# Side-chain edits to a minibinder against a cyanobacterial DUF4352 protein

The starting design was a helical minibinder of 64 residues. Its third and fourth helices lay against a surface made mostly of loops on the target, a DUF4352 domain-containing protein from Cyanophyceae. Every structure and binding outcome described here came from computation rather than experiment.

Target sequence: MSALALVVSGFTAYQVMNLKSSNALNASSNAVSVPSAPVSQTPAPNNSFQTVNPPAAAPTTAAAAIAPGQFVKPAFGTSAEVELLSVKRIRDPQTERPEIVNVQFRLRRLSHDLPSGFPTLSATSTSARNPETSETYDIAEFDRATSSIALTTIQPGASVDGYVWLRIPEGVSTIDLFLENTQAFQNVPIAN

Starting binder sequence: SFEYDLKRLKKILERYNPEKAKEVIEAKDDARKMYKKLKAFKKHFTSESDYVEADKIFLKMYRR

The predicted pose of the binder on its target:
Amino acid sequence: MSALALVVSGFTAYQVMNLKSSNALNASSNAVSVPSAPVSQTPAPNNSFQTVNPPAAAPTTAAAAIAPGQFVKPAFGTSAEVELLSVKRIRDPQTERPEIVNVQFRLRRLSHDLPSGFPTLSATSTSARNPETSETYDIAEFDRATSSIALTTIQPGASVDGYVWLRIPEGVSTIDLFLENTQAFQNVPIAN
Amino acid sequence: SFEYDLKRLKKILERYNPEKAKEVIEAKDDARKMYKKLKAFKKHFTSESDYVEADKIFLKMYRR
Repeated sequence: MSALALVVSGFTAYQVMNLKSSNALNASSNAVSVPSAPVSQTPAPNNSFQTVNPPAAAPTTAAAAIAPGQFVKPAFGTSAEVELLSVKRIRDPQTERPEIVNVQFRLRRLSHDLPSGFPTLSATSTSARNPETSETYDIAEFDRATSSIALTTIQPGASVDGYVWLRIPEGVSTIDLFLENTQAFQNVPIAN
Repeated sequence: SFEYDLKRLKKILERYNPEKAKEVIEAKDDARKMYKKLKAFKKHFTSESDYVEADKIFLKMYRR
């Protein structure tokens, strides 16, 4: 932990944030280097090689990736929108259990007009709900989430990407997802 | 350090509401409780940049 250039360690827009965390270390690499993204993911379909009939085209329960544009919701009324880029289960780097869901999203400003107040999206305010059981899930750690994104810092037509880790038990394959100031996403599949 | 960042956060919050700032700071031993109080404090800010800075400091305090 260090003060960069004294006080000027001020905000850059969406600088990667830090939380109380089970990770002992800090620095910007915490947020960036730890997507750990591919480790917990089963690699590969090898189905194209087997010359087998692919299984029926039914959506698989756990492997479905989110398609571009599939999950887009208004944010801050009509001033912005949020797109889910990825909702993917990964291993917790400390426990090695696959209990973390990495939600990656894009906040896009649509309008010069802004809502009153402070139009910010804090990834740490994200939650999820199992639509079958109504069980709710919260962020995993504060240092695994993008800091508040102020819509005022995004030019109309521009976007800022963010992420947050949620703690969601193995076996949950579908969630409703709630980001701050954003309409709810329903029935979001969790990819592996 | 935690203590340094806690002091910085307290100083920012006290500009806007000293009584509620004390309530936020007193929750320092429970990060989720403190966060809830900090979110409730948002309405007292009149500076967006101060609010964003406070949020950033909070997250920095509880990394790890």

The interface was organized around two target phenylalanines. Phe142 was surrounded by the binder's Ala31, Arg32, Tyr35, Phe58 and Leu59, and Phe118 by its Lys42, Phe45, Glu48 and Tyr51. Between these clusters, binder Tyr35, Lys39 and Asp55 hydrogen-bonded to target serine and threonine residues, and Lys39 formed a salt bridge with target Glu180. The binder's terminal Arg63 and Arg64 rested against target Asp143.

## 1. Arg32Glu + Lys39Glu + Lys42Arg + Ala54Met

The predicted effect of Arg32Glu + Lys39Glu + Lys42Arg + Ala54Met on binding was strongly detrimental, and the starting design remained the incumbent. The variant could not be placed reliably on the target. In helix 3, binder Arg32 and Lys42 had hydrogen-bonded to the target backbone at Ile139 and Phe118, respectively, whereas Ala54 in helix 4 had no consistent partner. Charge reversal at position 39 would oppose the acidic target Glu180, a plausible liability, although no single edit could be blamed.

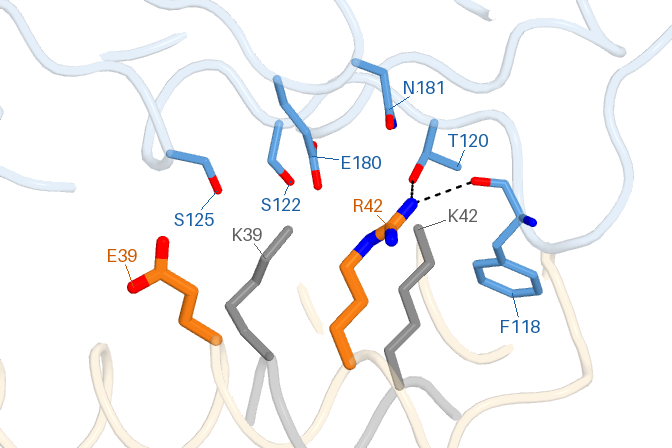
Lys42Arg and Lys39Glu, with old side chains in gray, new ones in orange, and target residues including Phe118, Thr120 and Glu180 in blue. Only one of the repeated predictions is pictured each time, with dashes for its possible hydrogen bonds; the description keeps to bonds found in a majority of the models.

## 2. Lys39Val + Ser47Val + Lys56Phe + Arg64Tyr

The Lys39Val + Ser47Val + Lys56Phe + Arg64Tyr variant showed greatly reduced predicted binding and was discarded. No dependable bound arrangement emerged. Valine could supply neither the hydrogen bond to target Ser125 nor the salt bridge that binder Lys39 had provided, which may have contributed. The other edits could not be cleared, however: binder Arg64 had bonded to target Asp143 through a backbone group, Ser47 had grazed target Phe118, and only Lys56 had lacked a regular contact.

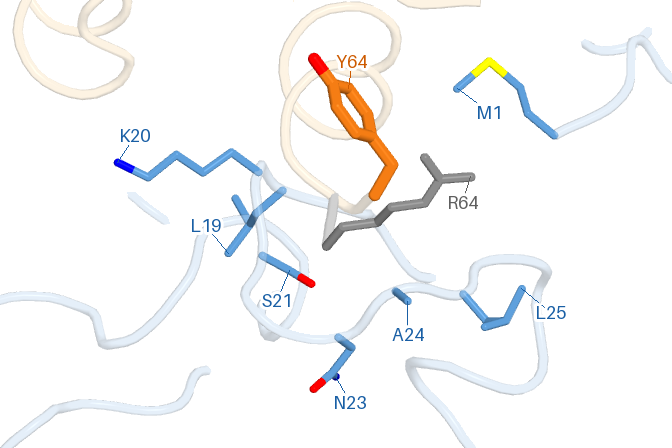
Arg64Tyr, with the variant superimposed on the incumbent's pose, near target Leu19, Lys20 and Ser21.

## 3. Val52Leu + Glu53Leu + Leu59Thr + Arg63Lys

When Val52Leu + Glu53Leu + Leu59Thr + Arg63Lys was modeled, the complex was stabilized, and all four edits passed into the new incumbent. In helix 4, the longer Leu52 settled against target Ser148 and Ala150, which valine had only brushed. Binder Thr59 made lighter contact with target Phe142 than leucine had, Lys63 stayed against target Asp143, and Leu53 found no lasting partner. The binder also shifted, and its Tyr35 gained a hydrogen bond to target Ser122. Fuller packing at position 52 was one possible explanation, but the gain belonged to the set as a whole.

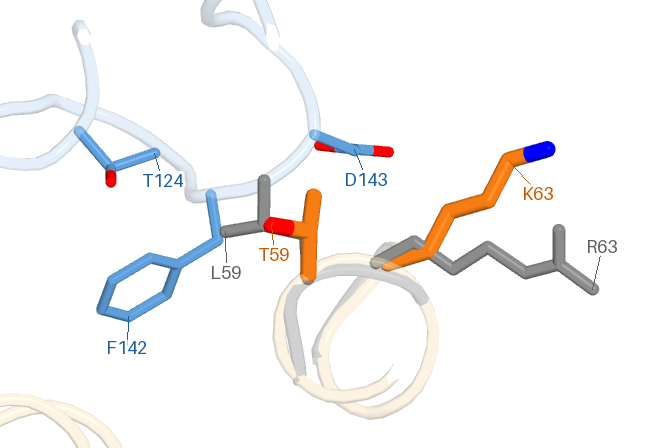
Leu59Thr and Arg63Lys beside target Thr124, Phe142 and Asp143, with the previous binder superimposed on the new pose.

## 4. Lys60Arg

Lys60Arg seemed not to matter for predicted binding, and the incumbent was kept. Although the pose moved, neither side chain at this helix 4 position engaged the target consistently. Exchanging one positive residue for another there presumably left the important interactions little changed.

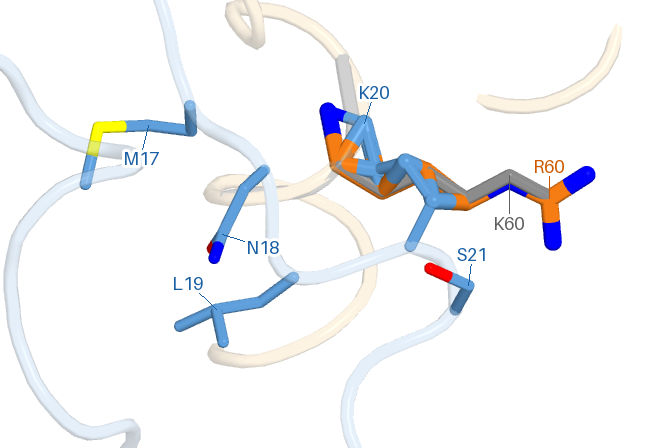
Lys60Arg near target Met17 to Ser21, with the incumbent superimposed on the variant's pose.

## 5. Asp55Glu

Once Asp55Glu was in the sequence, predicted affinity was much higher, and the variant became the incumbent. Aspartate in helix 4 had hydrogen-bonded to target Ser148. Glutamate, one methylene longer, kept that partner and also reached target Ser122. As the pose adjusted, binder Lys39 replaced Tyr35 in bonding to that serine, and binder Tyr62 lost contact with target Phe142. The extra reach probably allowed the carboxylate to tie together separate stretches of target loop, outweighing these losses.

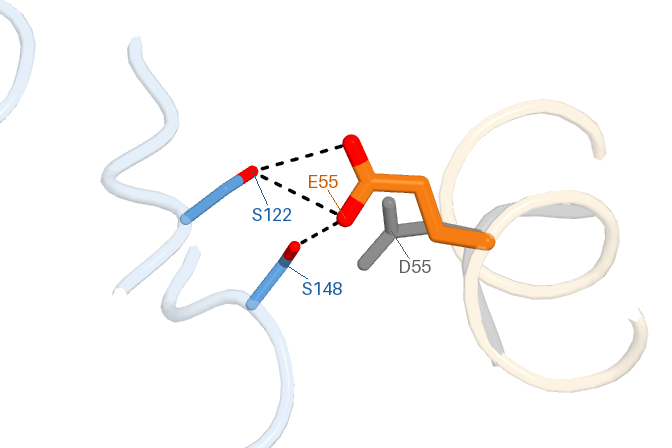
Asp55Glu with target Ser122 and Ser148.

## 6. Lys39Arg

The computed effect of Lys39Arg on binding was detrimental, so lysine was retained. Arginine preserved the salt bridge from helix 3 to target Glu180, but it bonded to and leaned against target Ser125, giving up Ser122. Elsewhere, binder Tyr51 lost its packing against target Thr120. Positive charge alone thus appeared insufficient, and the bulkier guanidinium group may have fitted this polar network less well than lysine's compact amine.

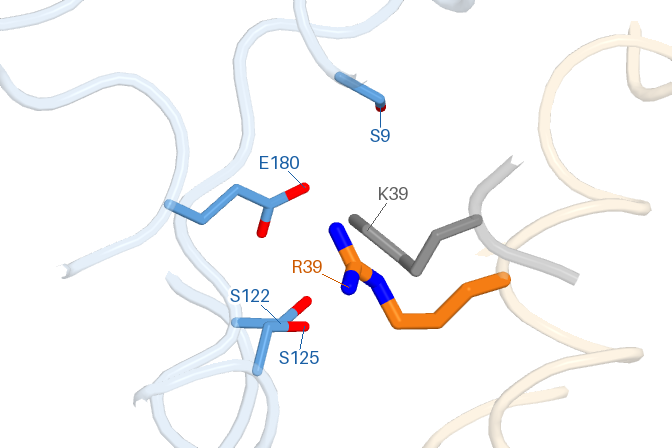
Lys39Arg with target Ser122, Ser125 and Glu180.

## 7. Ser47Asn

The Ser47Asn variant showed essentially unchanged predicted binding and was not adopted. The residue lay in the binder loop before helix 4, where serine and asparagine alike only skimmed target Phe118, despite a shift in pose. Such a peripheral site probably had little to gain from another small polar side chain.

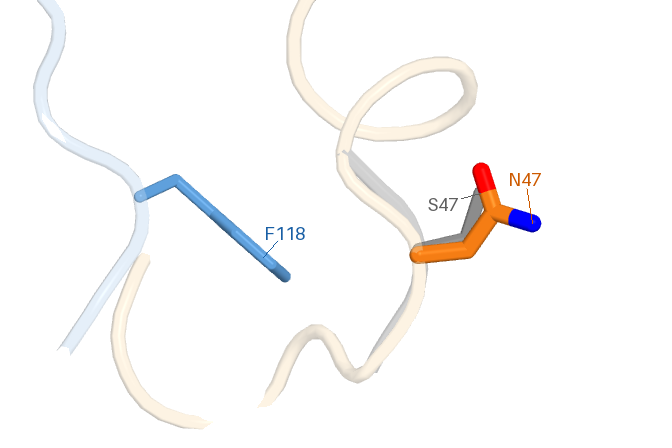
Ser47Asn beside target Phe118, with the incumbent superimposed on the variant's pose.

## 8. Phe58Leu

When Phe58Leu was modeled, the complex was strongly destabilized, and the incumbent stood. Phenylalanine in helix 4 had packed against target Phe142, which leucine scarcely reached. Binder Arg32 also lost contact with that ring, and Lys39 lost its bond to target Ser122. New contacts, including one between binder Thr59 and target Phe142, did not compensate. The result suggested that a broad aromatic surface at position 58 both covered the target ring and supported the surrounding interface.

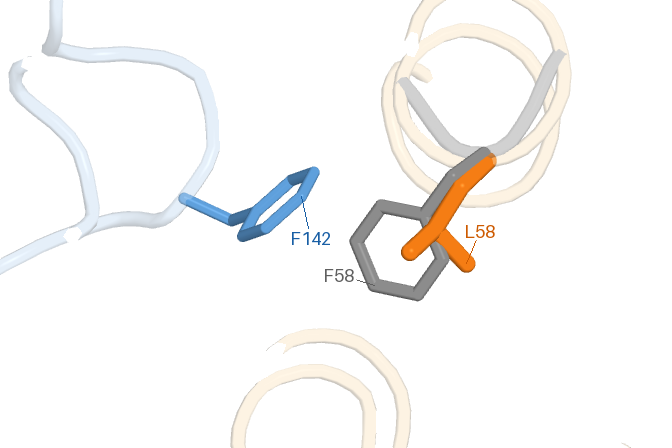
Phe58Leu beside target Phe142, with the incumbent superimposed on the variant's pose.

## 9. Lys22Glu + Lys28Ala + Tyr51Phe + Lys63Arg

Lys22Glu + Lys28Ala + Tyr51Phe + Lys63Arg seemed to hurt predicted binding, and none of the edits was kept. The pose shifted, but binder position 51 still lay against target Thr120 and position 63 against target Asp143. Positions 22, in helix 2, and 28, in a loop, had no regular target partner before or after. The contacts therefore did not explain the decline. Reduced positive charge and removal of the tyrosine hydroxyl both remained possible causes.

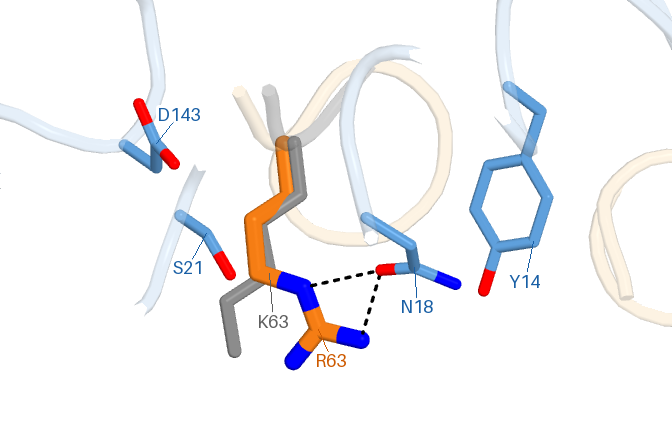
Lys63Arg with target Tyr14, Asn18, Ser21 and Asp143, with the incumbent superimposed on the variant's pose.

## 10. Arg32Asn

With Arg32Asn in the sequence, expected affinity was much lower, and arginine was retained. This edit alone left the binder without a credible docked position. From helix 3, arginine had both hydrogen-bonded to the backbone of target Ile139 and lain against target Phe142. Asparagine could also donate hydrogen bonds, but it was probably too short to fill both roles.

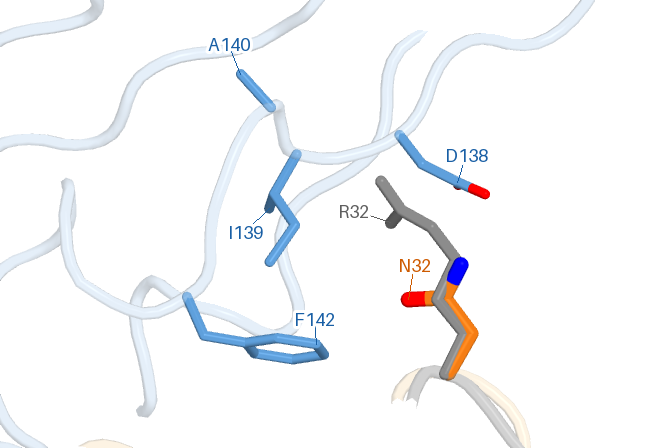
Arg32Asn, with the variant superimposed on the incumbent's pose, near target Asp138, Ile139, Ala140 and Phe142.

## 11. Glu55Thr

The predicted effect of Glu55Thr on binding was strongly detrimental, and glutamate stayed. Threonine still hydrogen-bonded to target Ser148 but no longer to Ser122. Binder Lys39 also lost both its bond to target Ser122 and its salt bridge with Glu180, and added packing by binder Glu48 and Leu52 did not offset the damage. Together with the aspartate comparison, this suggested that the long acidic side chain organized a network that included Lys39.

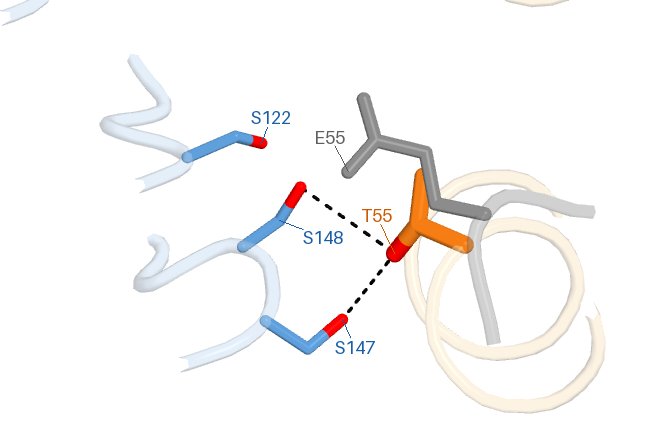
Glu55Thr with target Ser122, Ser147 and Ser148.

## 12. Lys42Gln + Glu48Phe + Leu52Gln + Arg64Met

The Lys42Gln + Glu48Phe + Leu52Gln + Arg64Met variant showed greatly reduced computed binding and was set aside. In the shifted pose, binder Phe48 spread across a target patch including Phe118, Thr120 and Ala150, but glutamate's hydrogen bond to target Thr152 disappeared. Binder Gln42 lacked the bond to the backbone of target Phe118, and Gln52 hardly met target Ser148. Binder Met64 touched target Phe142 but lacked arginine's salt bridge to target Glu141 and the backbone bond with Asp143. Broader hydrophobic contact apparently could not replace these polar interactions, although the individual costs were unresolved.

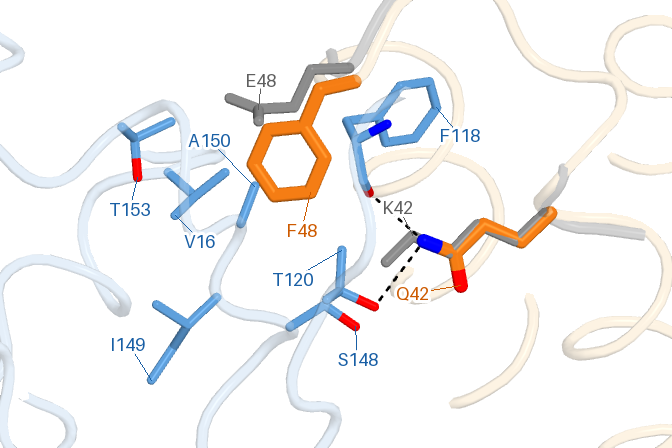
Glu48Phe and Lys42Gln near target Phe118, Thr120, Ser148 and Ala150, with the incumbent superimposed on the variant's pose.

## 13. Lys63Arg

When Lys63Arg was modeled alone, the complex was essentially unaffected, and the incumbent remained. Either basic side chain in the binder's tail rested against target Asp143. This implied that the decline in variant 9 arose from its other edits or their combination, and that the reverse exchange had probably contributed little to variant 3.

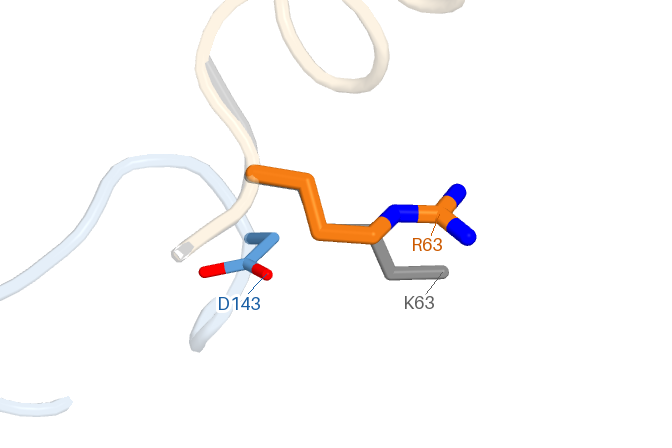
Lys63Arg beside target Asp143, with the incumbent superimposed on the variant's pose.

## 14. Arg32Asp + Phe45Met + Glu48His + Glu55Asn

Arg32Asp + Phe45Met + Glu48His + Glu55Asn seemed to hurt predicted binding severely and was rejected. Its placement on the target was too uncertain to assign new contacts. Binder Phe45 and Glu48 had flanked target Phe118, while Arg32 and Glu55 had each proved sensitive to single edits. Both aromatic clusters and the polar center were therefore probably disturbed at once.

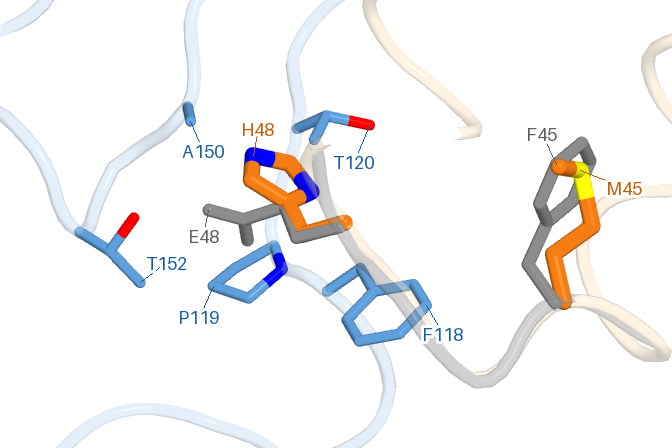
Glu48His and Phe45Met, with the variant superimposed on the incumbent's pose, near target Phe118, Pro119 and Thr152.

## 15. Arg32Val

Once Arg32Val was introduced, predicted affinity was much lower, and the incumbent was again kept. The binder shifted, and valine made no persistent contact in place of arginine's with target Ile139 and Phe142. A short hydrophobic residue thus failed as the short polar asparagine had, supporting the inference that this position needed both length and a hydrogen-bond donor.

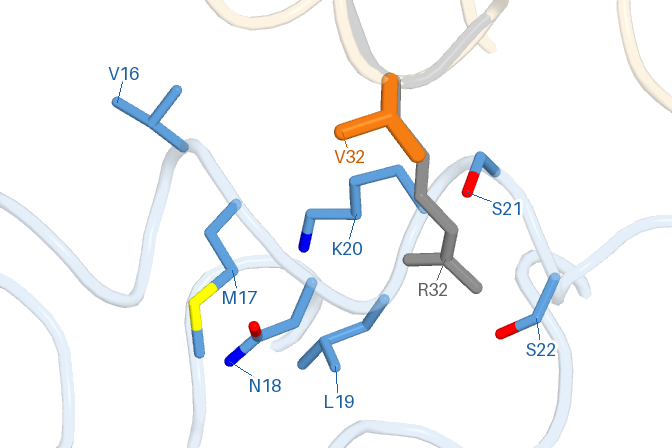
Arg32Val near target Val16 to Ser22, with the incumbent superimposed on the variant's pose.

## The resulting design and the target's preferences

The best design overall was variant 5, which carried Val52Leu + Glu53Leu + Asp55Glu + Leu59Thr + Arg63Lys. It was predicted to bind far better than the starting design, and its interface was modeled with confidence.

Final binder sequence: SFEYDLKRLKKILERYNPEKAKEVIEAKDDARKMYKKLKAFKKHFTSESDYLLAEKIFTKMYKR

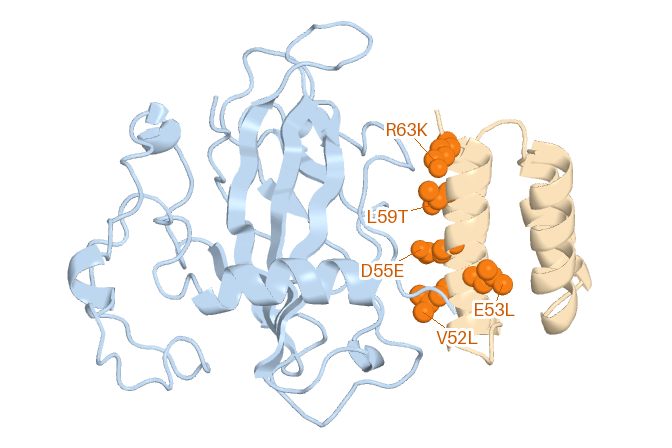
The whole final complex, with the target in pale blue, the binder in pale orange, and side chains that differ from the start as orange spheres.

The predictions favored a binder that covered both target phenylalanines and bridged the polar loops between them. At target Phe142, they favored aromatic Phe58 and the long, hydrogen-bonding Arg32, accompanied by Ala31 and Tyr35, which were never edited. In the center, they favored binder Glu55, long enough to span target Ser122 and Ser148, and binder Lys39, which linked target Ser122 and Glu180. Binder Lys42, Phe45, Glu48, Tyr51 and Leu52 held the region around target Phe118, Thr120 and Ser148, and binder Arg64 paired with target Glu141, although these positions were varied only in combinations.

Conservative exchanges were tolerated at binder positions 47, 60 and 63. The predictions argued against shortening residues 32 or 55, removing the ring at 58, replacing Lys39 even with arginine, and trading several polar contacts at once for hydrophobic bulk.